Editing an antibody Fv against a DUF1828 protein

The target is the DUF1828 domain-containing protein of Ligilactobacillus salivarius.

Target sequence: MDRPLQNINDIDESKIIEVYDNLLWYKLPLDNGWTSYTLRAVDCMHDNVEIYNKDNVYSDDGYTLGVNFSHIPSERYDELRPIVKWYGCKIEDDGEVVLNTNKMRFGNPLLNMTLALSTIENYFEFSGKKGDYPYK

Starting Fv, with the heavy and light chains each numbered sequentially: VH: EVQLQQSGPVLVKPGASVKISCKASGYNFTQHSLHWVRQSNGKSLEWIGRILVEFGVTSYKHNFKDKASLTVDKSSSTAYMELHSLTSEDSAVYYCARRPNQYWGQGTTLTVSS VL: QAVVTQESALTTSPGETVTLTCRSSTGAITNKHYVNWVQEKPDHLFTGLIAGINNRLPGVPARFSGSLIGDKAALTITGAQTEDEAIYFCALHFKMIPVFGGGTKLTVL

This is the structural model for those sequences.
């Protein structure tokens, strides 16, 4: 016996869980044509993640690899390239992580970028090699 | 072997435009950005801008955004910088670099003389 | 506009340790800044040395190292050699824009 059709306006509003945008804290247009996005997410150094956007491109300005993991030789970036490609990202020679929205299937580009950067951090945490992870 | 071959020296009058080329070889041209830098008075370096070759997306230092235009021709593995409304203050040696920390072209001398 | 300042010239001798510094007009250089070091040898021969605070690029001799010293970024050459006579530039990133220092001419006598 099929359930009778009900009016969808009968939804009890007191049970609806509100969804907030918890990813973006603020954004700031820059005079160089880029926009900076400061996220509520934090990196392994306890700083808010900062991502820059122009057109279809998002960039971390090299902060994860060139600053937080500056002790990792650039030869080791090849270990990461297949992994971050999953999120539509590539790693430049100088450690800049770049996401192109045309290389994503779907999803939020700020979230995908955050996931790629977090994957880099976790990769070095779980590498088993002393000194890879700058924690503490 | 990575090489960046730039076009030869240029002498122009004030107000002219010029287009400097940078032909890349020895690597996958679309997988790396190219930067442009100038050296004035034989010492001072100024970053002009860069182009993400695969995507065509540019970044310029503010004072060069109306002076320089960066493009690429992927089929010939060649990057270009066009410089506009030249003055004597634009006389310098101009370099392309794959990453400004490692692989540089030989430089292109630009002389702007009335 | 941010200004990056370096010593204009330094002199050292073969075998000595020399340290070049890089200062920002915007404040202290910290482990939150992206710093690069580049070497210019005669005939406009540019070579990257350090990416980030202390990431030596492939093929760069081990005598080159980067660090933070006080409020400044530093390039140290441990056991300088005559071929290290060159001009050394630092560059700092300011929100997607690298800014070069004025360069330090190192003389090795």
């Amino acid at each position: 016996m099929d359930r009778p059709l009900q009016n969808i306006n009968d939804i009890d509003e007191s049970k609806i869980i509100e969804v907030y945008d918890n990813l973006l804290w603020y954004k700031l247009p820059l005079d160089n044509g880029w926009t900076s996005y400061t996220l509520r997410a934090v990196d392994c150094m306890h700083d808010n993640v900062e991502i820059y956007n122009k057109d279809n491109v998002y960039s971390d300005d090299g902060y994860t690899l060139g600053v937080n993991f500056s002790h990792i030789p650039s030869e080791r970036y090849d270990e990461l390239r297949p992994i971050v490609k999953w999120y539509g990202c590539k790693i430049e020679d100088d450690g800049e992580v770049v996401l192109n929205t045309n290389k994503m299937r779907f999803g939020n580009p700020l979230l995908n970028m955050t996931l790629a950067l977090s994957t880099i951090e976790n990769y070095f945490e779980f590498s088993g090699k002393k000194g890879d992870y700058p924690y503490k | 072997e990575v090489q960046l071959q730039q076009s030869g020296p240029v002498l122009v009058k004030p107000g002219a435009s010029v287009k400097i080329s940078c032909k890349a070889s020895g690597y996958n041209f679309t997988q790396h950005s190219l930067h442009w830098v100038r050296q004035s008075n034989g010492k001072s370096l100024e970053w002009i801008g860069r182009i993400l070759v695969e995507f065509g997306v540019t970044s310029y230092k503010h004072n060069f955004k109306d002076k320089a235009s960066l493009t690429v021709d992927k089929s010939s593995s060649t990057a270009y910088m066009e410089l506009h409304s030249l003055t004597s203050e634009d006389s310098a040696v101009y370099y392309c670099a794959r990453r400004p920390n490692q692989y540089w072209g030989q430089g292109t001398t630009l002389t702007v003389s009335s | 506009q941010a200004v990056v300042t370096q010593e204009s010239a330094l002199t050292t001798s073969p075998g000595e340790t020399v340290t070049l510094t890089c200062r920002s007009s915007t404040g202290a250089i910290t482990n939150k800044h992206y710093v690069n070091w580049v070497q210019e040898k005669p005939d406009h021969l540019f070579t990257g040395l350090i990416a980030g605070i202390n990431n030596r690029l492939p093929g760069v001799p081990a005598r080159f190292s980067g660090s933070l010293i006080g409020d400044k970024a530093a390039l140290t050459i441990t056991g300088a050699q005559t071929e290290d006579e060159a001009i050394y530039f630092c560059a700092l990133h300011f929100k997607m824009i690298p800014v070069f220092g004025g360069g330090t001419k190192l003389t090795v006598l």

All structures and binding outcomes here come from computation, not from measurement.

Trial 1. What happens when the starting design, our first reference, receives light N54L in CDR-L2?

Prediction: The edit is about neutral. Light N54 only grazes target S70, and leucine does the same, so trading an amide for a hydrocarbon seems to matter little at this edge of the interface. Nearby, light N55 gains a backbone hydrogen bond to target S70, while light Y34 loses its packing against target G62. The starting design remains the reference.

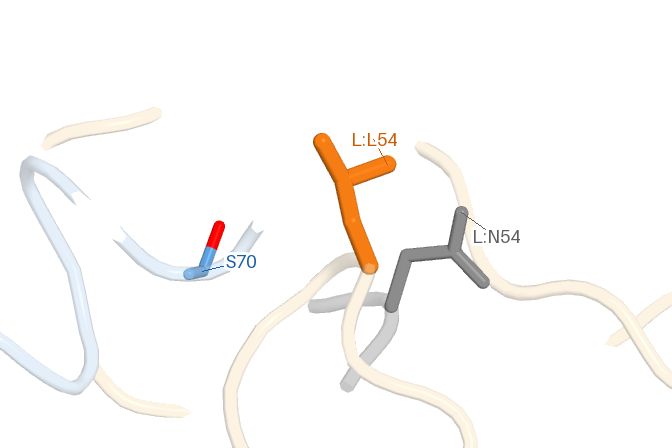
Light N54L beside target S70, with the old side chain gray, the new one orange and the target blue. The close-ups each come from a single predicted structure, whose polar contacts are dashed; the text counts only contacts that most of the models share.

Trial 2. How does the design respond to light Y34I in CDR-L1?

Prediction: It is level with the reference by the score. The tyrosine lies against target G62, G66, V67 and D94 and hydrogen bonds to the D94 backbone. Isoleucine keeps only the contacts with G62 and V67. That this costs so little suggests that a nonpolar side chain can serve here without a ring or hydroxyl. The edit is not kept.

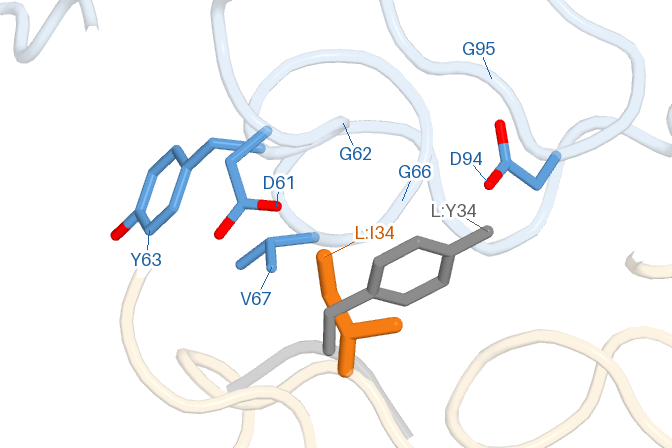
Light Y34I with target G62, G66, V67 and D94.

Trial 3. What comes of pairing heavy F55Y in CDR-H2 with light M96H in CDR-L3?

Prediction: The result is a large predicted loss. In the reference, heavy F55 rests on target V57, K90 and N100. Light M96 sits against target W34, Y52, S59 and D61, with a hydrogen bond from its backbone to D61. The variant cannot be placed reliably, so its contacts are unknown. A polar histidine may fit that partly aromatic site poorly, but either edit could be responsible. Both are dropped.

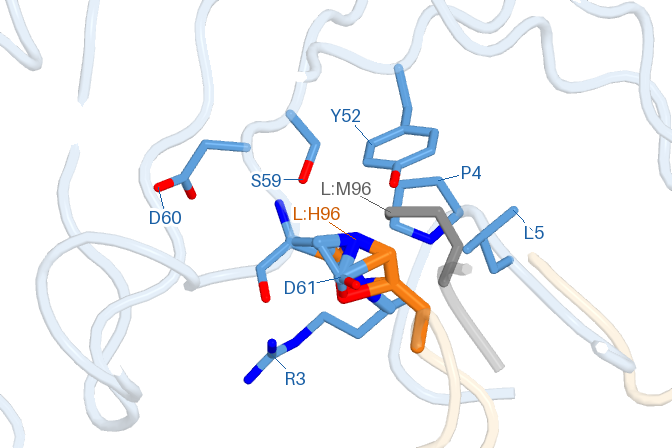
Light M96H with target residues including Y52, S59 and D61.

Trial 4. What does light M96N do on its own?

Prediction: This variant is expected to be a much weaker binder. Its position on the target is uncertain, but the change can now be traced to one residue. Asparagine is shorter and more polar than methionine, and it probably cannot replace the flexible, nonpolar contact with target W34 and Y52. The methionine stays.

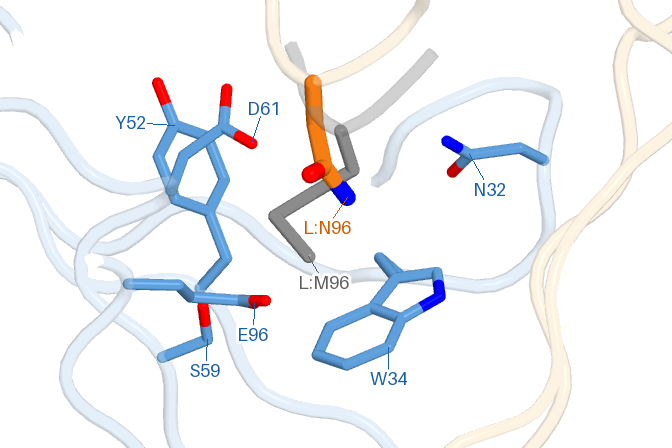
Light M96N with target W34, Y52, S59 and D61.

Trial 5. How does light K32L in CDR-L1 compare with the reference?

Prediction: It is inferior by the score. Light K32 lies against target D47 and forms a salt bridge with it. Leucine has no charge to offer that carboxylate, which is a likely reason for the loss, although there is no dependable model of the new complex to confirm it. The lysine is retained.

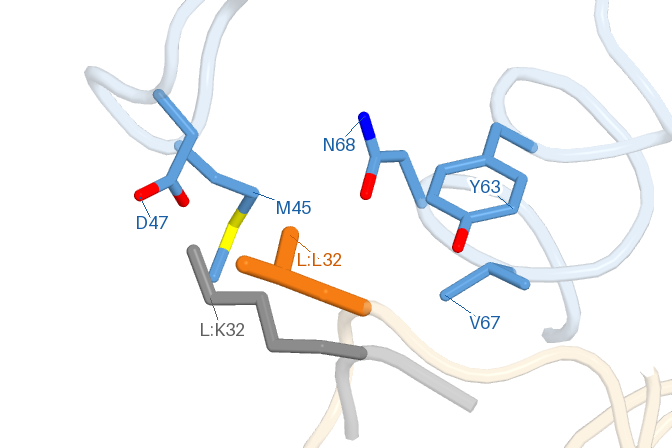
Light K32L with target M45, D47 and Y63.

Trial 6. What follows from heavy F55D, which exchanges an aromatic ring for a small acid?

Prediction: The edit brings a predicted gain. Phenylalanine offers only packing to target V57, K90 and N100. Aspartate still touches target V57, and it forms a salt bridge with K90 and a hydrogen bond with N100. A carboxylate seems a better match for these charged and polar neighbours. Heavy V57 also picks up contact with target W34. This variant becomes the reference.

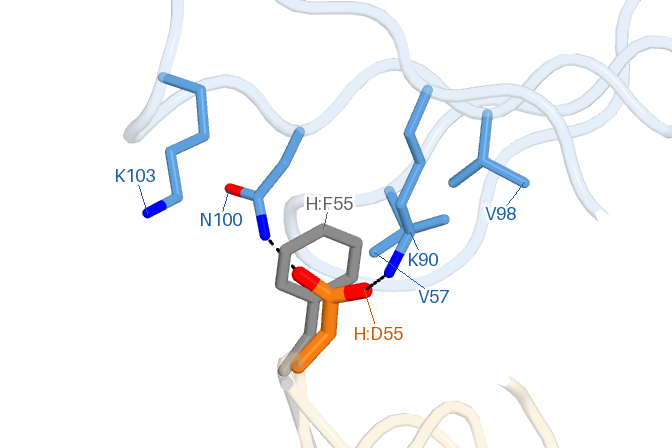
Heavy F55D with target V57, K90 and N100.

Trial 7. What is the effect of heavy L52F together with heavy E54L, both in CDR-H2?

Prediction: By the score, the pair is far inferior to the reference. Heavy L52 lightly brushes target V57, E92 and V98, while heavy E54 forms salt bridges with target K90 and K103. The variant yields no trustworthy binding geometry. Leucine cannot make those bridges, and phenylalanine may crowd its neighbours, but the two effects cannot be separated. Neither edit goes forward.

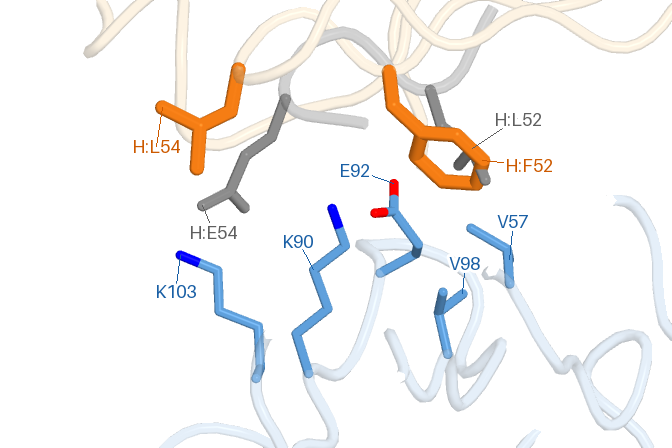
Heavy L52F and E54L, laid onto the earlier design's pose, with target V57, K90, E92, V98 and K103.

Trial 8. Where does light P58K in CDR-L2, combined with light M96W, leave the design?

Prediction: A much weaker binder is expected. Light P58 rests against target E75 in the reference, and light M96 occupies its site by target W34 and Y52. The new contacts cannot be assigned with confidence. Tryptophan may be too bulky, or removing the proline may alter its loop. The result fits the earlier sensitivity of light M96 without isolating it, and the reference stands.

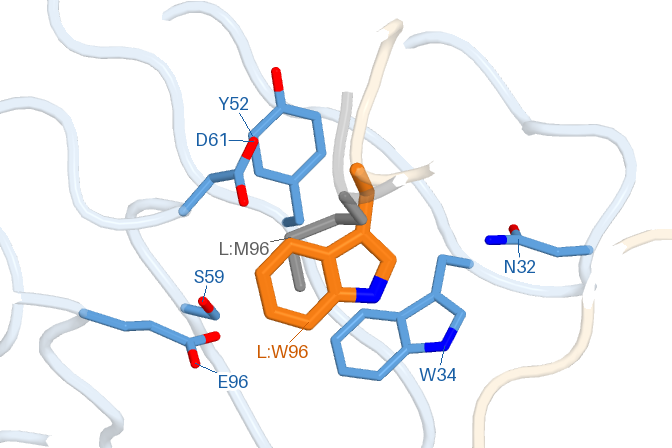
Light M96W with target W34, Y52, S59 and D61.

Trial 9. What happens with light I97T in CDR-L3?

Prediction: The variant is superior by the score. Isoleucine simply leans on target N32, whereas threonine, with a similar branched shape, hydrogen bonds to it. Giving that amide a polar partner plausibly explains the gain. Elsewhere, heavy T58 adds a hydrogen bond to target K54, and light N55 loses one to the backbone of target I72. The reference now carries heavy F55D and light I97T.

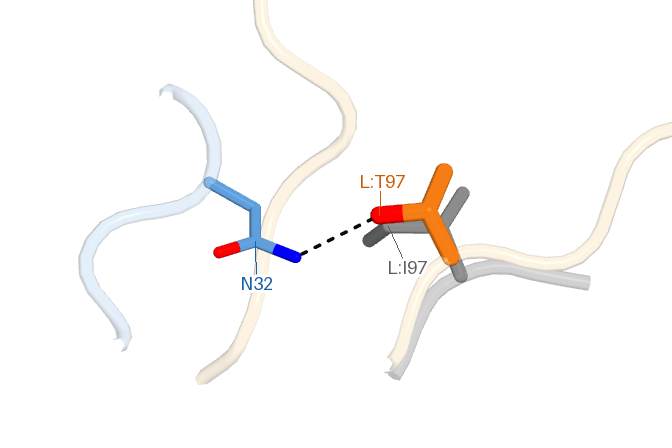
Light I97T beside target N32.

Trial 10. How do light Y34M and light N54S fare together?

Prediction: They are expected to give a stronger binder. Methionine keeps the tyrosine's contact with target G66 and V67, but gives up G62 and the hydrogen bond to the D94 backbone. Light N54 only skims target S70, and serine has no persistent contact. Across the interface, heavy L52, E54 and D55 settle against target E92, K103 and N100, respectively. The local contacts do not explain the gain, and neither edit can take the credit alone. Both join the reference.

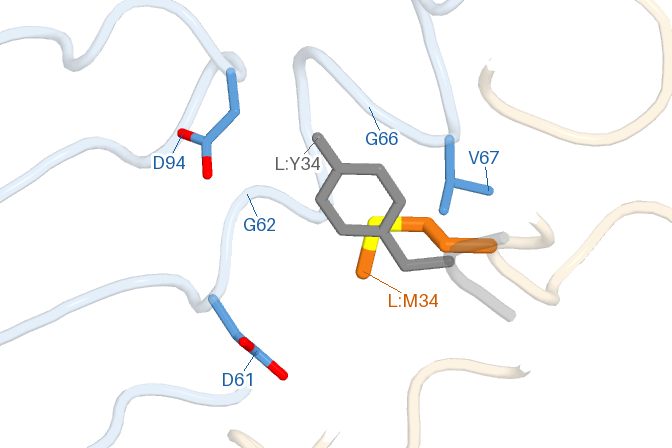
Light Y34M with target G62, G66, V67 and D94.

Trial 11. What results from heavy Q31E in CDR-H1 plus light K32R?

Prediction: Predicted binding is essentially unchanged. At heavy position 31, glutamine and glutamate both scarcely reach target E92. Light R32 preserves the salt bridge to target D47 and adds contact with target M45 and a hydrogen bond to Y63. Meanwhile, the heavy chain packing gained in trial 10 disappears, perhaps offsetting those additions. The pair is set aside.

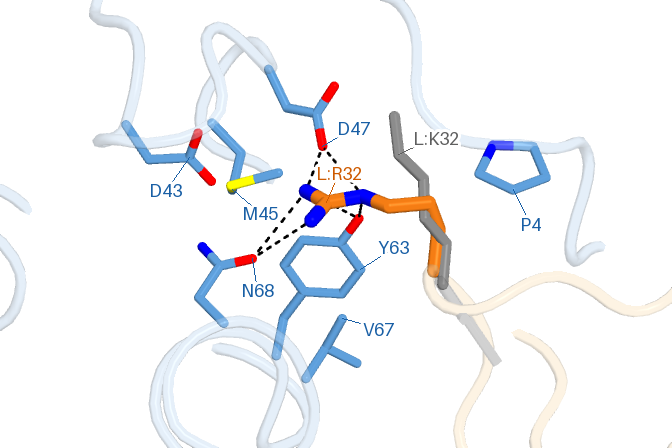
Light K32R with target M45, D47 and Y63.

Trial 12. What does light N55I in CDR-L2 do to the design?

Prediction: It produces a predicted loss. Asparagine hydrogen bonds to the backbone of target S70, whereas isoleucine lies against target S70 and H71 without that bond. Around target D93, heavy R99 gains contact and heavy P100 loses it. Nonpolar packing seems a poor substitute for a polar partner to the target backbone, and light N55 stays.

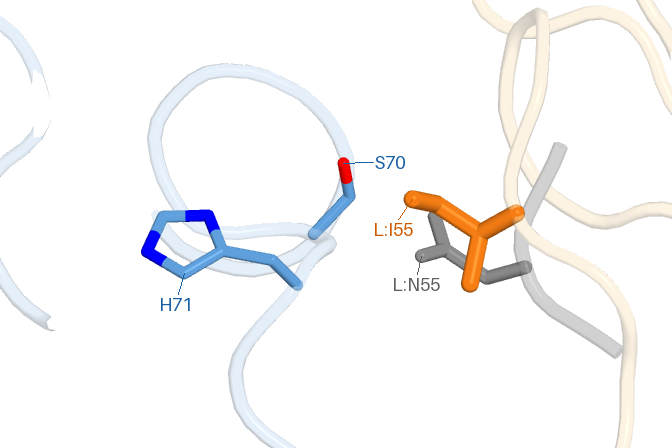
Light N55I with target S70 and H71.

Trial 13. What is the outcome of heavy L52A?

Prediction: The predicted loss is large. Leucine presses against target E92 in the current reference, and alanine makes no lasting contact with the target. Heavy H32 also loses its hydrogen bond and packing with target D93, and heavy E54 its packing against target K103. Light N55 gains a hydrogen bond to target Y77, evidently too little to compensate. The leucine may support the surrounding interface as well as its own contact, and it is kept.

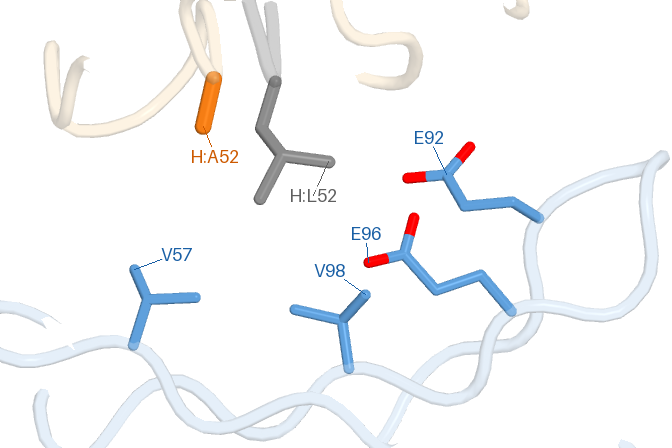
Heavy L52A with target V57, E92, E96 and V98.

Trial 14. How does light N31K in CDR-L1 turn out?

Prediction: The score puts it on a par with the reference. Both asparagine and lysine make only glancing contact with target V67, so the added charge appears to find no useful partner. Heavy P100 loses contact with target D93, at little apparent cost. The reference is unchanged.

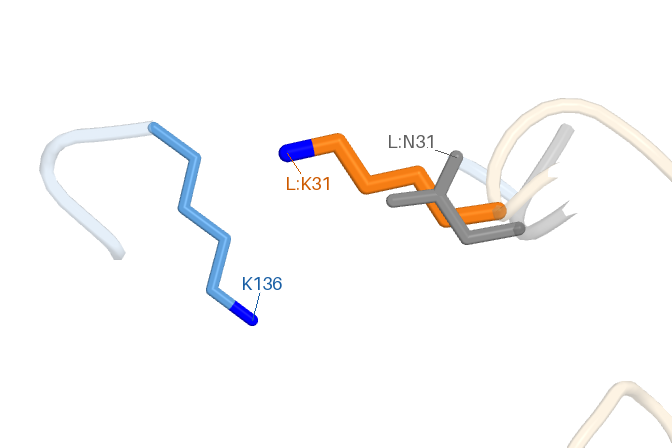
Light N31K with target K136.

Trial 15. What does light K32R do by itself?

Prediction: It is expected to bind about as well as the reference. Arginine again keeps the lysine's salt bridge to target D47 and reaches target M45 and Y63, while heavy E54, D55 and P100 lose some packing. Taken with the leucine result, this suggests that the positive charge matters more than the extra contacts. The edit is not adopted.

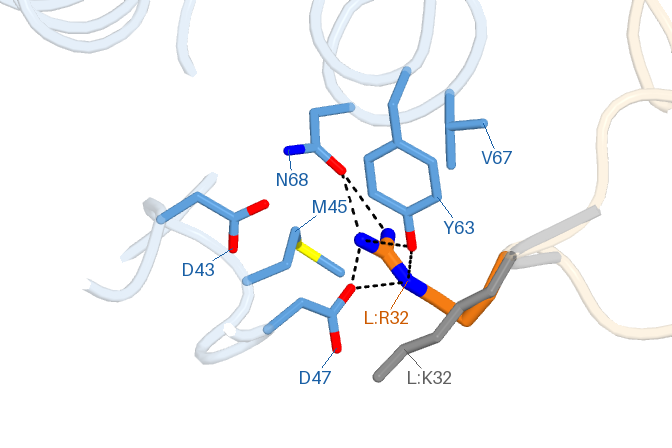
Light K32R with target residues including M45, D47 and Y63.

Trial 16. What does heavy Q31E do by itself?

Prediction: There is no appreciable predicted gain or loss. Either side chain is only just within reach of target E92, which may be why the added charge matters little. As in trial 11, heavy L52, E54 and D55 lose some packing, so those particular contacts seem dispensable. The glutamine remains.

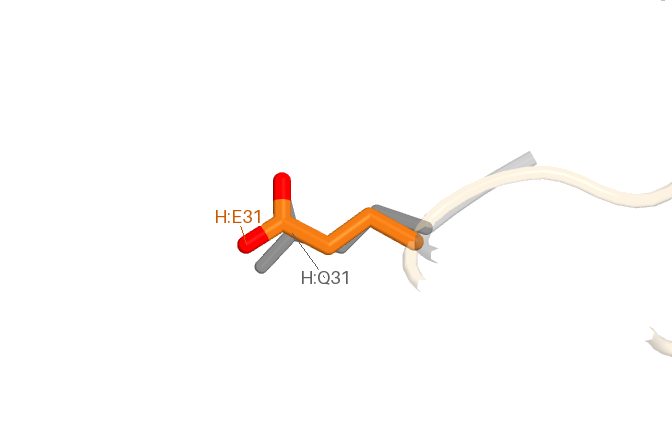
Heavy Q31E, with no target residue close enough to be drawn.

The best design overall is the reference from trial 10, carrying heavy F55D and light Y34M, N54S and I97T. It is far superior to the start by the score, and its interface is modelled with confidence.

Final sequence: VH: EVQLQQSGPVLVKPGASVKISCKASGYNFTQHSLHWVRQSNGKSLEWIGRILVEDGVTSYKHNFKDKASLTVDKSSSTAYMELHSLTSEDSAVYYCARRPNQYWGQGTTLTVSS VL: QAVVTQESALTTSPGETVTLTCRSSTGAITNKHMVNWVQEKPDHLFTGLIAGISNRLPGVPARFSGSLIGDKAALTITGAQTEDEAIYFCALHFKMTPVFGGGTKLTVL

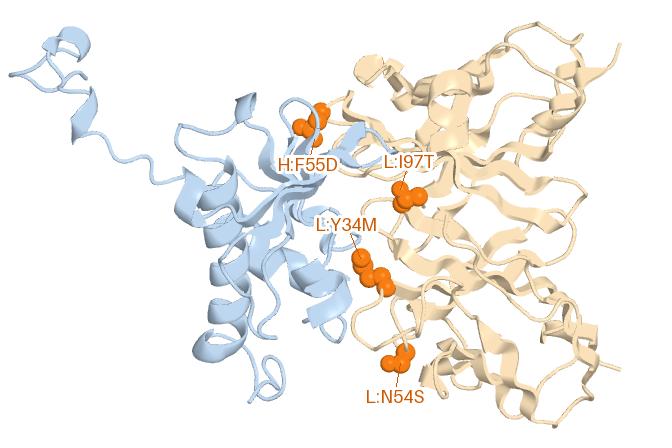
The final complex, with the target pale blue, the binder pale orange and the changed side chains as orange spheres.

The predictions favor a binder that matches this target's charges. Acids at heavy 54 and 55 face the patch of target K90, N100 and K103, and lysine or arginine at light 32 pairs with target D47. Heavy R50, R98 and R99 form salt bridges with target E96, D93 and D94, respectively, though no trial tests them. Small hydrogen-bonding side chains are preferred to isoleucine at light 97, where threonine meets target N32, and at light 55, where asparagine meets the backbone of target S70.

Among the nonpolar contacts, the predictions favor methionine at light 96 against target W34 and Y52, and leucine at heavy 52 beside target E92. Light 34, near target V67, accepts tyrosine, isoleucine or methionine, while heavy 31, light 31 and light 54 are peripheral and tolerate the edits tried. The changes to avoid are replacing light M96, shrinking heavy L52, and putting a purely nonpolar side chain where the target offers a salt bridge or hydrogen bond at light 32, light 55 or, less certainly, heavy 54.